The starting design is a 119-residue nanobody that lies against a largely helical surface of a DUF6123 family protein from Bacillaceae. The effects described here are computational: structures are predicted, and a calculation, rather than an assay, decides each outcome.

Target sequence: MHIDSTGNYIEFLSSKGIHLTENHIAFIYFGKKYTDSEEEVVNVAIETTLKVQVKFEGSYYIALLEAMKQAGVENYFEAKRFVQKNRIVPKTLHREKQPQNSI

Starting nanobody: QVQLVESGGGLVQAGGSLRLSCAASGSISSSLSVGWYRQAPGKQRELVATITSSGSTYYADSVKGRFTISRDNAKNTVYLQMNSLKPEDTAVYYCRHVVLQGGRLDSYWGQGTQVTVSS

Predicted complex (target, then binder):
Amino acid sequence: MHIDSTGNYIEFLSSKGIHLTENHIAFIYFGKKYTDSEEEVVNVAIETTLKVQVKFEGSYYIALLEAMKQAGVENYFEAKRFVQKNRIVPKTLHREKQPQNSI
Amino acid sequence: QVQLVESGGGLVQAGGSLRLSCAASGSISSSLSVGWYRQAPGKQRELVATITSSGSTYYADSVKGRFTISRDNAKNTVYLQMNSLKPEDTAVYYCRHVVLQGGRLDSYWGQGTQVTVSS
């Protein structure tokens, strides 16, 4: 069972302690509109970005949406399969200067 | 093995302009999105601007109308033109490339370039 609505998914994240800012939410819908993606696909992109980046990162999110659109992904199950097939995994060691999230 | 080379940072008077460049080297087959981020002392890193593979752009409200992101795919380079600079724009600026390579979605960060805007 998965959450179909992006608005409901954002509320679900909040209920789990993950609070997206107004700027994050605005960027989420920008990406949805730009790629003409279904809300289920957007939700997978949000979920994957949070798992991989530990926090919402807009340029990663939109790149993932673009990749899924180019692959013809149209629904939740296709989006989850795309992520699994492409072995998109939690954050890997990045050789260049790694940004710090907090002070 | 992908390297990002940032340039164009420096010290500038308020109201001035700077142009940042981020050149990607190494084995990048395609870049999906490129973002410029900034981090001021004591603050979280924030997205400033992004440009998609098709050239669509997004700007943070704090820089909209003053900053312009562009890309030159032939040179594998992304630019951030920063006009009407304010002391609040003082930060280390980072570029980030997200690429699809070998069936994987990988991201790369530059080392950062300091921008200091004096009043």
């Amino acid at each position: 069972m998965h959450i179909d609505s992006t608005g409901n998914y954002i509320e679900f994240l909040s209920s789990k302690g993950i609070h997206l800012t107004e700027n994050h939410i605005a960027f989420i819908y920008f990406g949805k509109k730009y790629t003409d993606s279904e809300e289920e696909v957007v939700n997978v992109a949000i979920e994957t970005t949070l798992k991989v980046q530990v926090k919402f990162e807009g340029s990663y999110y939109i790149a993932l949406l673009e990749a899924m659109k180019q692959a013809g992904v149209e629904n939740y199950f296709e989006a989850k399969r795309f992520v699994q097939k492409n072995r998109i995994v939690p954050k890997t060691l990045h050789r260049e200067k790694q940004p710090q999230n907090s002070i | 093995q992908v390297q990002l080379v940032e340039s164009g940072g420096g010290l500038v008077q308020a109201g001035g302009s700077l142009r940042l460049s981020c050149a990607a080297s190494g084995s990048i087959s395609s870049s999906l999105s490129v973002g410029w981020y900034r981090q001021a002392p004591g603050k979280q890193r924030e997205l400033v601007a992004t440009i998609t593979s098709s050239g669509s752009t997004y700007y943070a409200d704090s820089v909209k109308g003053r900053f312009t992101i562009s890309r030159d795919n032939a040179k594998n380079t992304v630019y951030l033109q920063m006009n009407s600079l304010k002391p609040e724009d003082t930060a280390v600026y980072y570029c980030r490339h997200v690429v699809l390579q070998g069936g994987r979605l990988d991201s790369y960060w530059g080392q950062g370039t300091q921008v200091t805007v004096s009043s």

Numbering runs sequentially along each chain and follows no antibody scheme. The nanobody's CDR2, helped by framework L47, covers an aromatic patch made of target F27, F30 and Y34. Framework Y37 hydrogen-bonds to target E57 and S59, while CDR1 reaches target S59, A63 and A67. CDR3 meets target Q53 and E57 with R96 and lays V98 and L105 against target Y60. Each step alters the parent, meaning the best design so far, and is compared with it.

## Step 1: V98D

Binder V98, in CDR3, rests against target Y60 and A63. With aspartate in its place, the predicted advantage in binding goes to the variant. D98 keeps the Y60 contact and adds a hydrogen bond to target S59, and the pose shifts, taking binder R96 off target Y60 and binder L105 off target I88. A short polar side chain seems to suit a position beside the serine hydroxyl. V98D is carried forward.

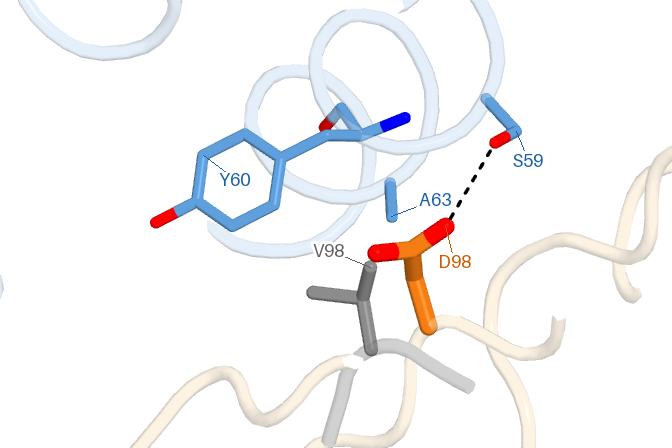
V98D beside target S59, Y60 and A63, with the old side chain gray, the new one orange and target residues blue. In every panel, a dashed line is a polar contact in that particular model; the discussion ignores those that don't recur across predictions.

## Step 2: G26T+R96Q

Binder G26, in CDR1, has no consistent target contact, whereas R96 forms a salt bridge with target E57 and hydrogen bonds with target Q53 and S59. G26T+R96Q is predicted to impair binding severely. No reliable pose emerges. Glutamine cannot supply the charge that pairs with E57, a plausible cause, although the loss of a flexible glycine may also contribute.

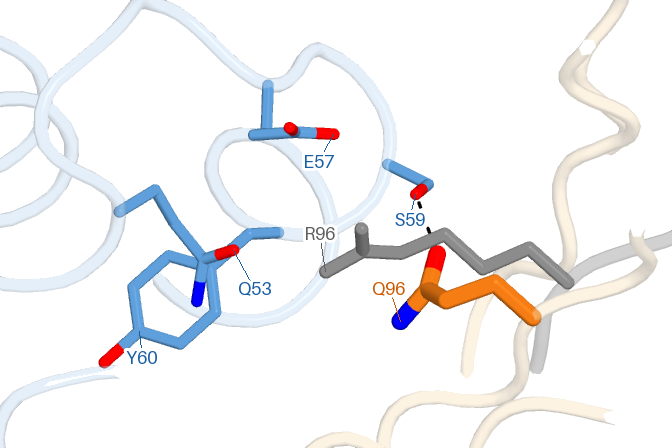
R96Q with target Q53, E57, S59 and Y60.

## Step 3: S27G+S107R

Binder S27, in CDR1, makes no lasting contact, and S107, in CDR3, only grazes target Q53 and Y60. Relative to the parent, S27G+S107R is expected to be very detrimental to binding. The variant cannot be placed with confidence. Arginine may crowd the interface edge, or glycine may loosen CDR1, but the two effects cannot be separated.

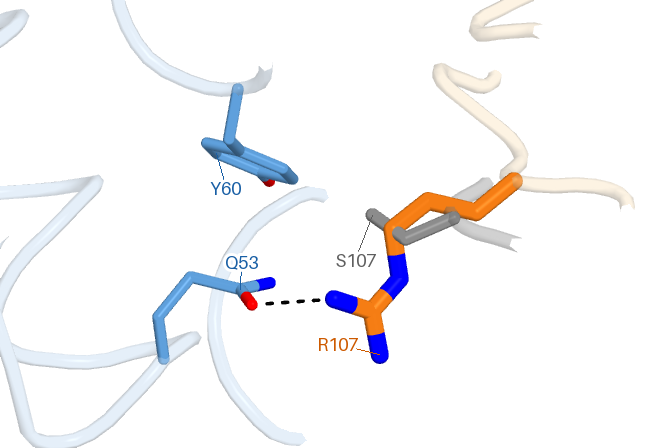
S107R with target Q53 and Y60.

## Step 4: T52E

Binder T52, in CDR2, lies against target Y34 and E66 and hydrogen-bonds to both. Compared with the parent, the T52E variant is predicted to bind far worse. It has no dependable pose, perhaps because a longer, negatively charged side chain is being set next to the carboxylate of E66.

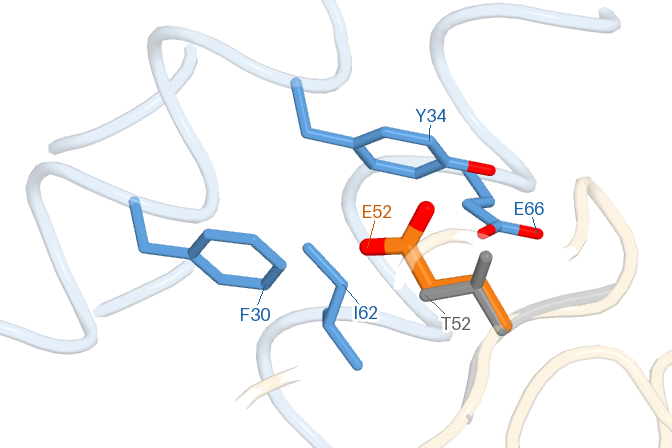
T52E laid onto the parent's pose, with target F30, Y34, I62 and E66.

## Step 5: R96K

This substitution keeps the positive charge of binder R96, the partner of target Q53, E57 and S59. The R96K variant is a weaker predicted binder than the parent. Lysine retains only the hydrogen bond to Q53, which binder S107 now also engages. Charge alone appears insufficient: arginine's broad guanidinium group can serve several partners at once, as lysine's single amino group does less readily.

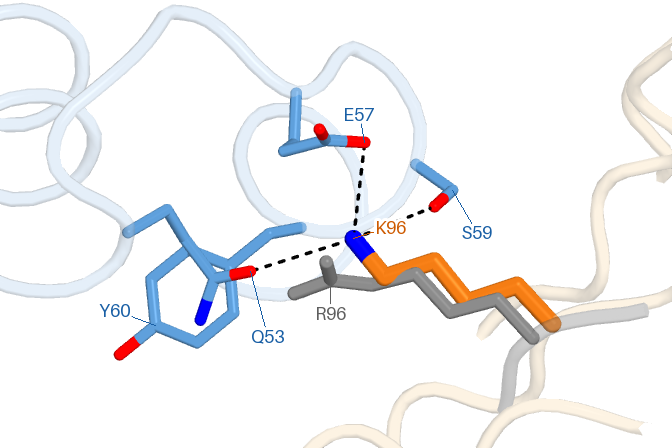
R96K with target Q53, E57, S59 and Y60.

## Step 6: D98R

Binder D98 hydrogen-bonds to target S59 and touches target Y60. Between D98R and the parent, predicted binding favors the parent by a wide margin. No trustworthy pose is found. Arginine is probably too long for a site that accepts valine or aspartate, and it brings a second positive charge near binder R96.

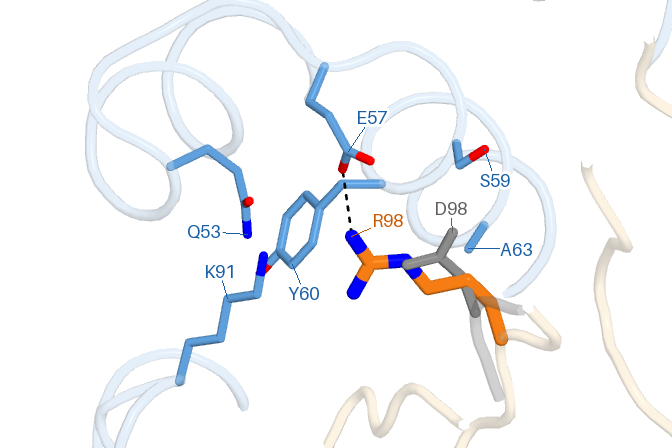
D98R with nearby target residues, including E57, S59, Y60 and A63.

## Step 7: S33E

Binder S33, in CDR1, hydrogen-bonds to the backbone of target S59 and fits against that residue and target A63. S33E is expected to impair binding greatly. The placement of the nanobody becomes uncertain. Serine sits close to the target helix, where there may be no room for a long, charged side chain.

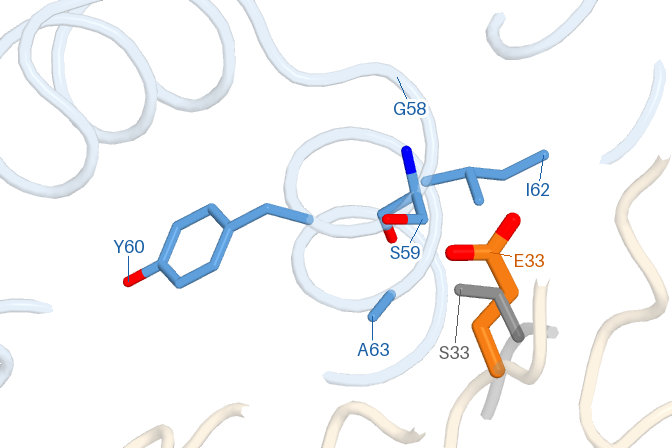
S33E with target G58, S59, Y60, I62 and A63.

## Step 8: L105Y

Binder L105, in CDR3, nestles against target Y60, A63 and L64. L105Y is computed to be highly detrimental to binding relative to the parent. The prediction settles on no convincing pose. A rigid ring tipped with a hydroxyl presumably fits this nonpolar surface less well than leucine does.

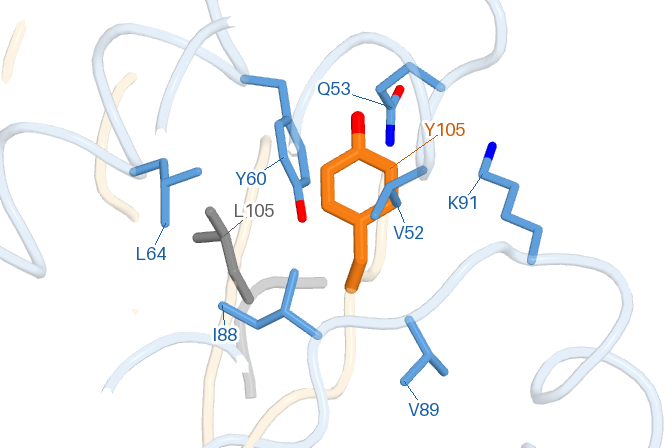
L105Y laid onto the parent's pose, with target residues including Y60, L64 and I88.

## Step 9: L105Y+Y108S

The same replacement of binder L105, taking leucine away from target Y60, A63 and L64, is joined by one at Y108, a CDR3 residue with no regular target contact. Predicted binding is judged far worse than the parent's, again without a reliable pose. Since L105Y does this by itself, the result shows only that Y108S does not rescue it.

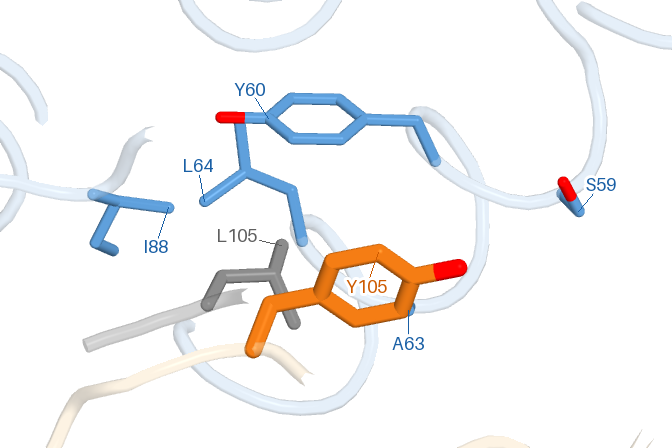
L105Y with target S59, Y60, A63, L64 and I88.

## Step 10: T52N

Asparagine replaces binder T52, which hydrogen-bonds to target Y34 and E66. Set against the parent, the T52N variant is expected to be a weaker binder. N52 keeps the bond to E66 and still touches Y34, but loses its hydrogen bond to the tyrosine. Together with T52E, this suggests that threonine's compact shape and hydroxyl fit best between these two residues.

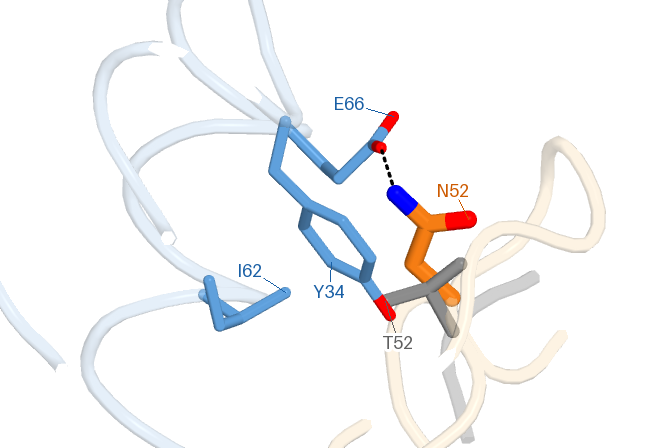
T52N with target Y34, I62 and E66.

## Step 11: L32G+S107V

Binder L32, in CDR1, covers target A63 and A67, while S107 brushes target Q53 and Y60. For L32G+S107V against the parent, the computed advantage lies heavily with the parent. V107 does settle against Y60, but G32 hardly reaches the target, skimming only E66. The pose shifts, and binder S33 loses its bond to the target S59 backbone. Weakened CDR1 contact is a reasonable explanation, though neither substitution is tested alone.

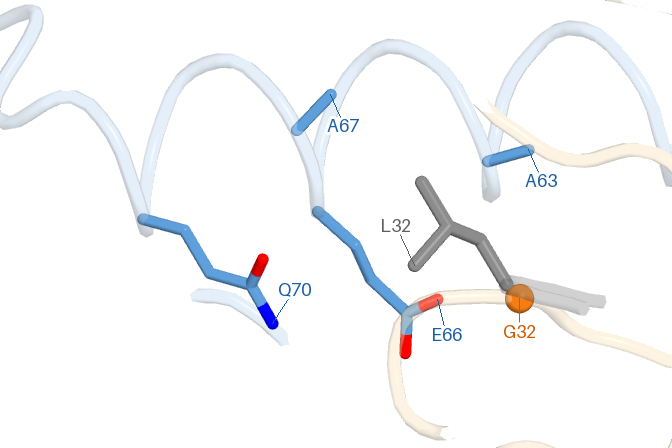
L32G with target A63, E66, A67 and Q70.

## Step 12: Y108F

This substitution removes the hydroxyl from binder Y108, which has no persistent contact with the target. Y108F is predicted to make essentially no difference to binding. F108 likewise stays off the target, and only minor CDR1 contacts change. The hydroxyl appears dispensable, and the parent is retained.

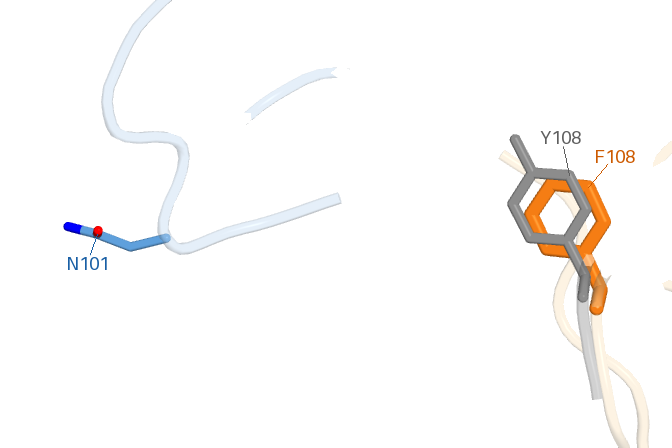
Y108F with target N101.

## Step 13: S54R

Binder S54, in CDR2, hydrogen-bonds to target Y34. Relative to the parent, S54R is expected to be beneficial for binding. Arginine lies along Y34, hydrogen-bonds to both its side chain and its backbone, and forms a salt bridge with target E66. Binder L32 also gains contact with E66, and binder L100 with target A67. Length and positive charge seem well matched to an aromatic ring with an acidic neighbor. S54R joins V98D in the parent.

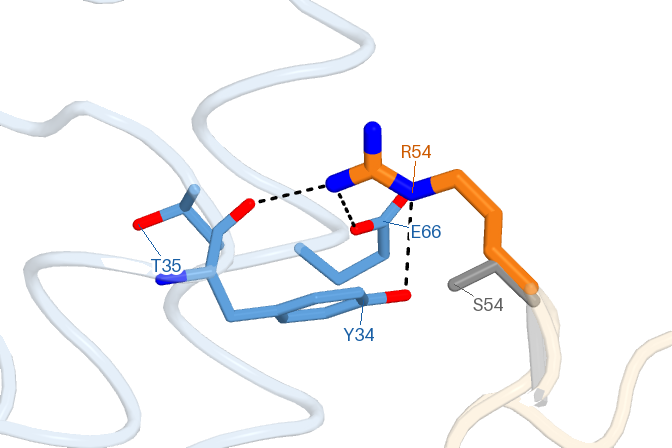
S54R with target Y34, T35 and E66.

## Step 14: D98Q

In the updated parent, binder D98 sits against target S59 and Y60. The D98Q variant is judged far worse in predicted binding. Glutamine hydrogen-bonds to S59 and extends to target A63, yet binder Y37 loses a hydrogen bond to S59, R54 loses its salt bridge, and L32 leaves target A67. More local contact is therefore no guarantee of improvement. As with arginine, extra length or the loss of negative charge may unsettle the surrounding interface.

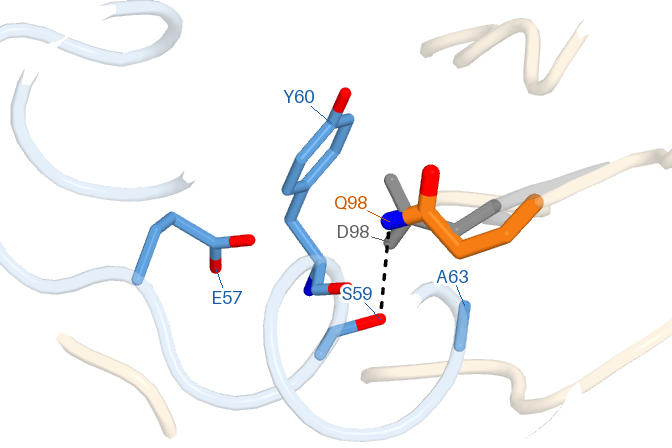
D98Q with target E57, S59, Y60 and A63.

## Step 15: S33T

Threonine adds a methyl group to binder S33, which touches target A63 and bonds to the target S59 backbone. The S33T variant is modelled as a much weaker binder than the parent. T33 gives up that backbone bond, lies against target S59 and I62, and hydrogen-bonds to target E66, while binder R54 loses its salt bridge to E66. In this parent, even a little extra bulk seems to force an unfavorable exchange of partners.

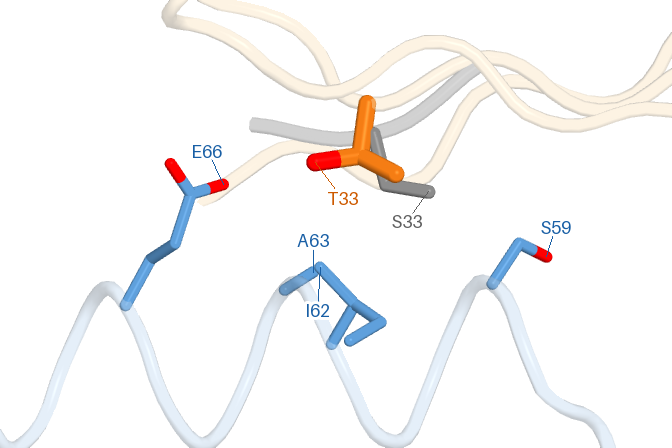
S33T with target S59, I62, A63 and E66.

## Step 16: Y108V

Valine replaces the whole ring of binder Y108, a residue that stays clear of the target. In predicted binding, the parent has a large advantage over Y108V. Valine makes no stable contact either, so the interface does not explain the result. Because phenylalanine was tolerated in the previous parent, the ring may support the conformation of CDR3.

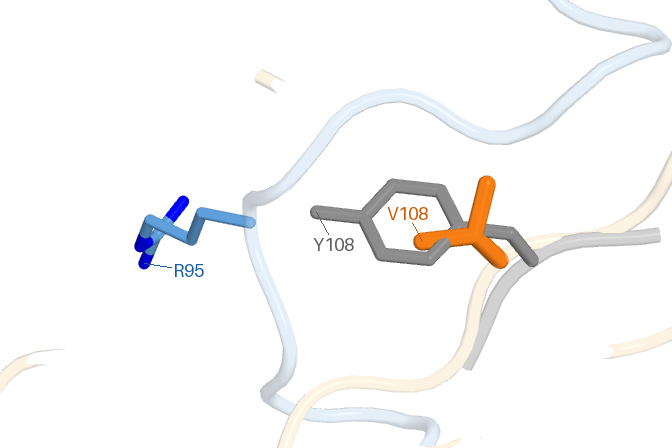
Y108V with target R95.

## Step 17: S33T+G35S

Binder S33, against target S59 and A63, is now changed together with G35, a CDR1 residue that just brushes S59. S33T+G35S is predicted to improve binding greatly. T33 hydrogen-bonds to target E66, and S35 still makes only glancing contact with S59. The pose shifts: binder L32 leaves target A63, E66 and A67, binder L47 gains target G58, and binder Y58 and D61 form hydrogen bonds with target N23.

S33T alone was strongly unfavorable in the same parent, so adding G35S reverses its effect, perhaps by changing how the nanobody seats. Whether G35S would help without T33 is unknown. Both substitutions are carried forward.

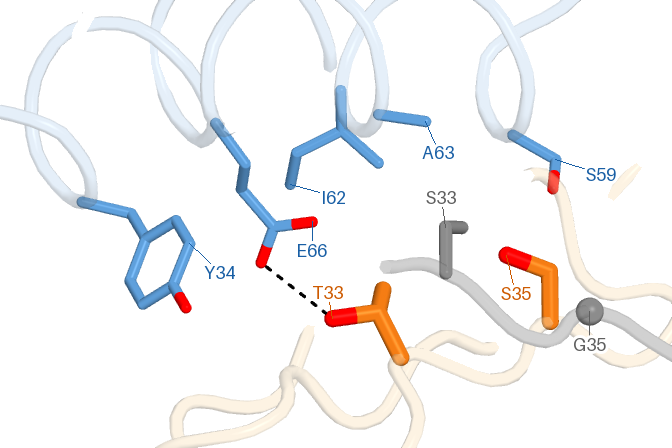
S33T+G35S with target Y34, S59, I62, A63 and E66.

## Step 18: T52R+H97G

Binder T52 now rests on target F30 and Y34, and H97, in CDR3, lightly touches target S59. T52R+H97G is expected to be strongly detrimental to binding relative to the parent. R52 forms a salt bridge with target E66, but the pose moves and binder T33 loses its own bond to E66. Binder S53 loses a hydrogen bond to target Y34, and G97 makes no lasting contact. Arginine may displace useful neighbors, or glycine may destabilize the base of CDR3; either could be responsible.

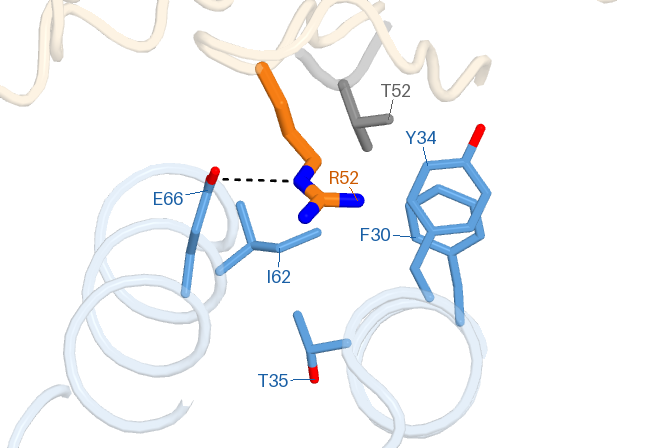
T52R with target F30, Y34, T35, I62 and E66.

## Step 19: G103Q

Binder G103, in CDR3, skims target N86, R87 and I88. Compared with the parent, the G103Q variant is judged equivalent in predicted binding. Glutamine rests against N86, but this peripheral contact apparently adds little, and the parent is retained.

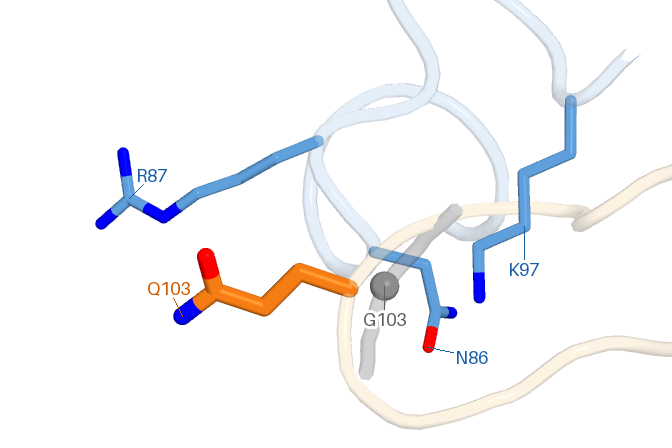
G103Q with target N86, R87 and K97.

## The resulting design

The best design is the one from step 17, carrying S33T+G35S+S54R+V98D. It has a confidently modelled interface and is predicted to bind far better than the starting nanobody.

Final sequence: QVQLVESGGGLVQAGGSLRLSCAASGSISSSLTVSWYRQAPGKQRELVATITSRGSTYYADSVKGRFTISRDNAKNTVYLQMNSLKPEDTAVYYCRHDVLQGGRLDSYWGQGTQVTVSS

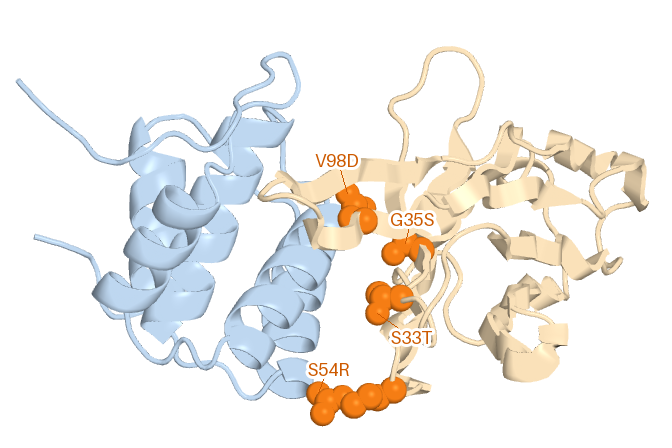
The whole final complex, with the target pale blue, the binder pale orange and the side chains that differ from the start shown as orange spheres.

## What the target favors

Around target Q53, E57, S59 and Y60, the predictions favor arginine at binder position 96 and aspartate at 98, with framework Y37 supplying further hydrogen bonds. Lysine at 96 is an inadequate substitute, and glutamine or arginine at 98 is strongly disfavored. The nonpolar surface of target Y60, A63 and L64 prefers leucine to tyrosine at binder position 105.

On the aromatic patch of target F27, F30 and Y34, the favored design places binder L47, T50, S56 and Y58, with a compact threonine at 52 and arginine at 54. In the final pose, R54 works through Y34 without its earlier salt bridge, and target E66 pairs with binder T33, which is favored only alongside S35.

The predictions argue against glutamate at binder positions 33 and 52 and for keeping an aromatic ring at 108, even though it lies off the interface. Overall, they favor close-fitting side chains that preserve their neighbors' interactions over larger ones that gain a contact at those neighbors' expense.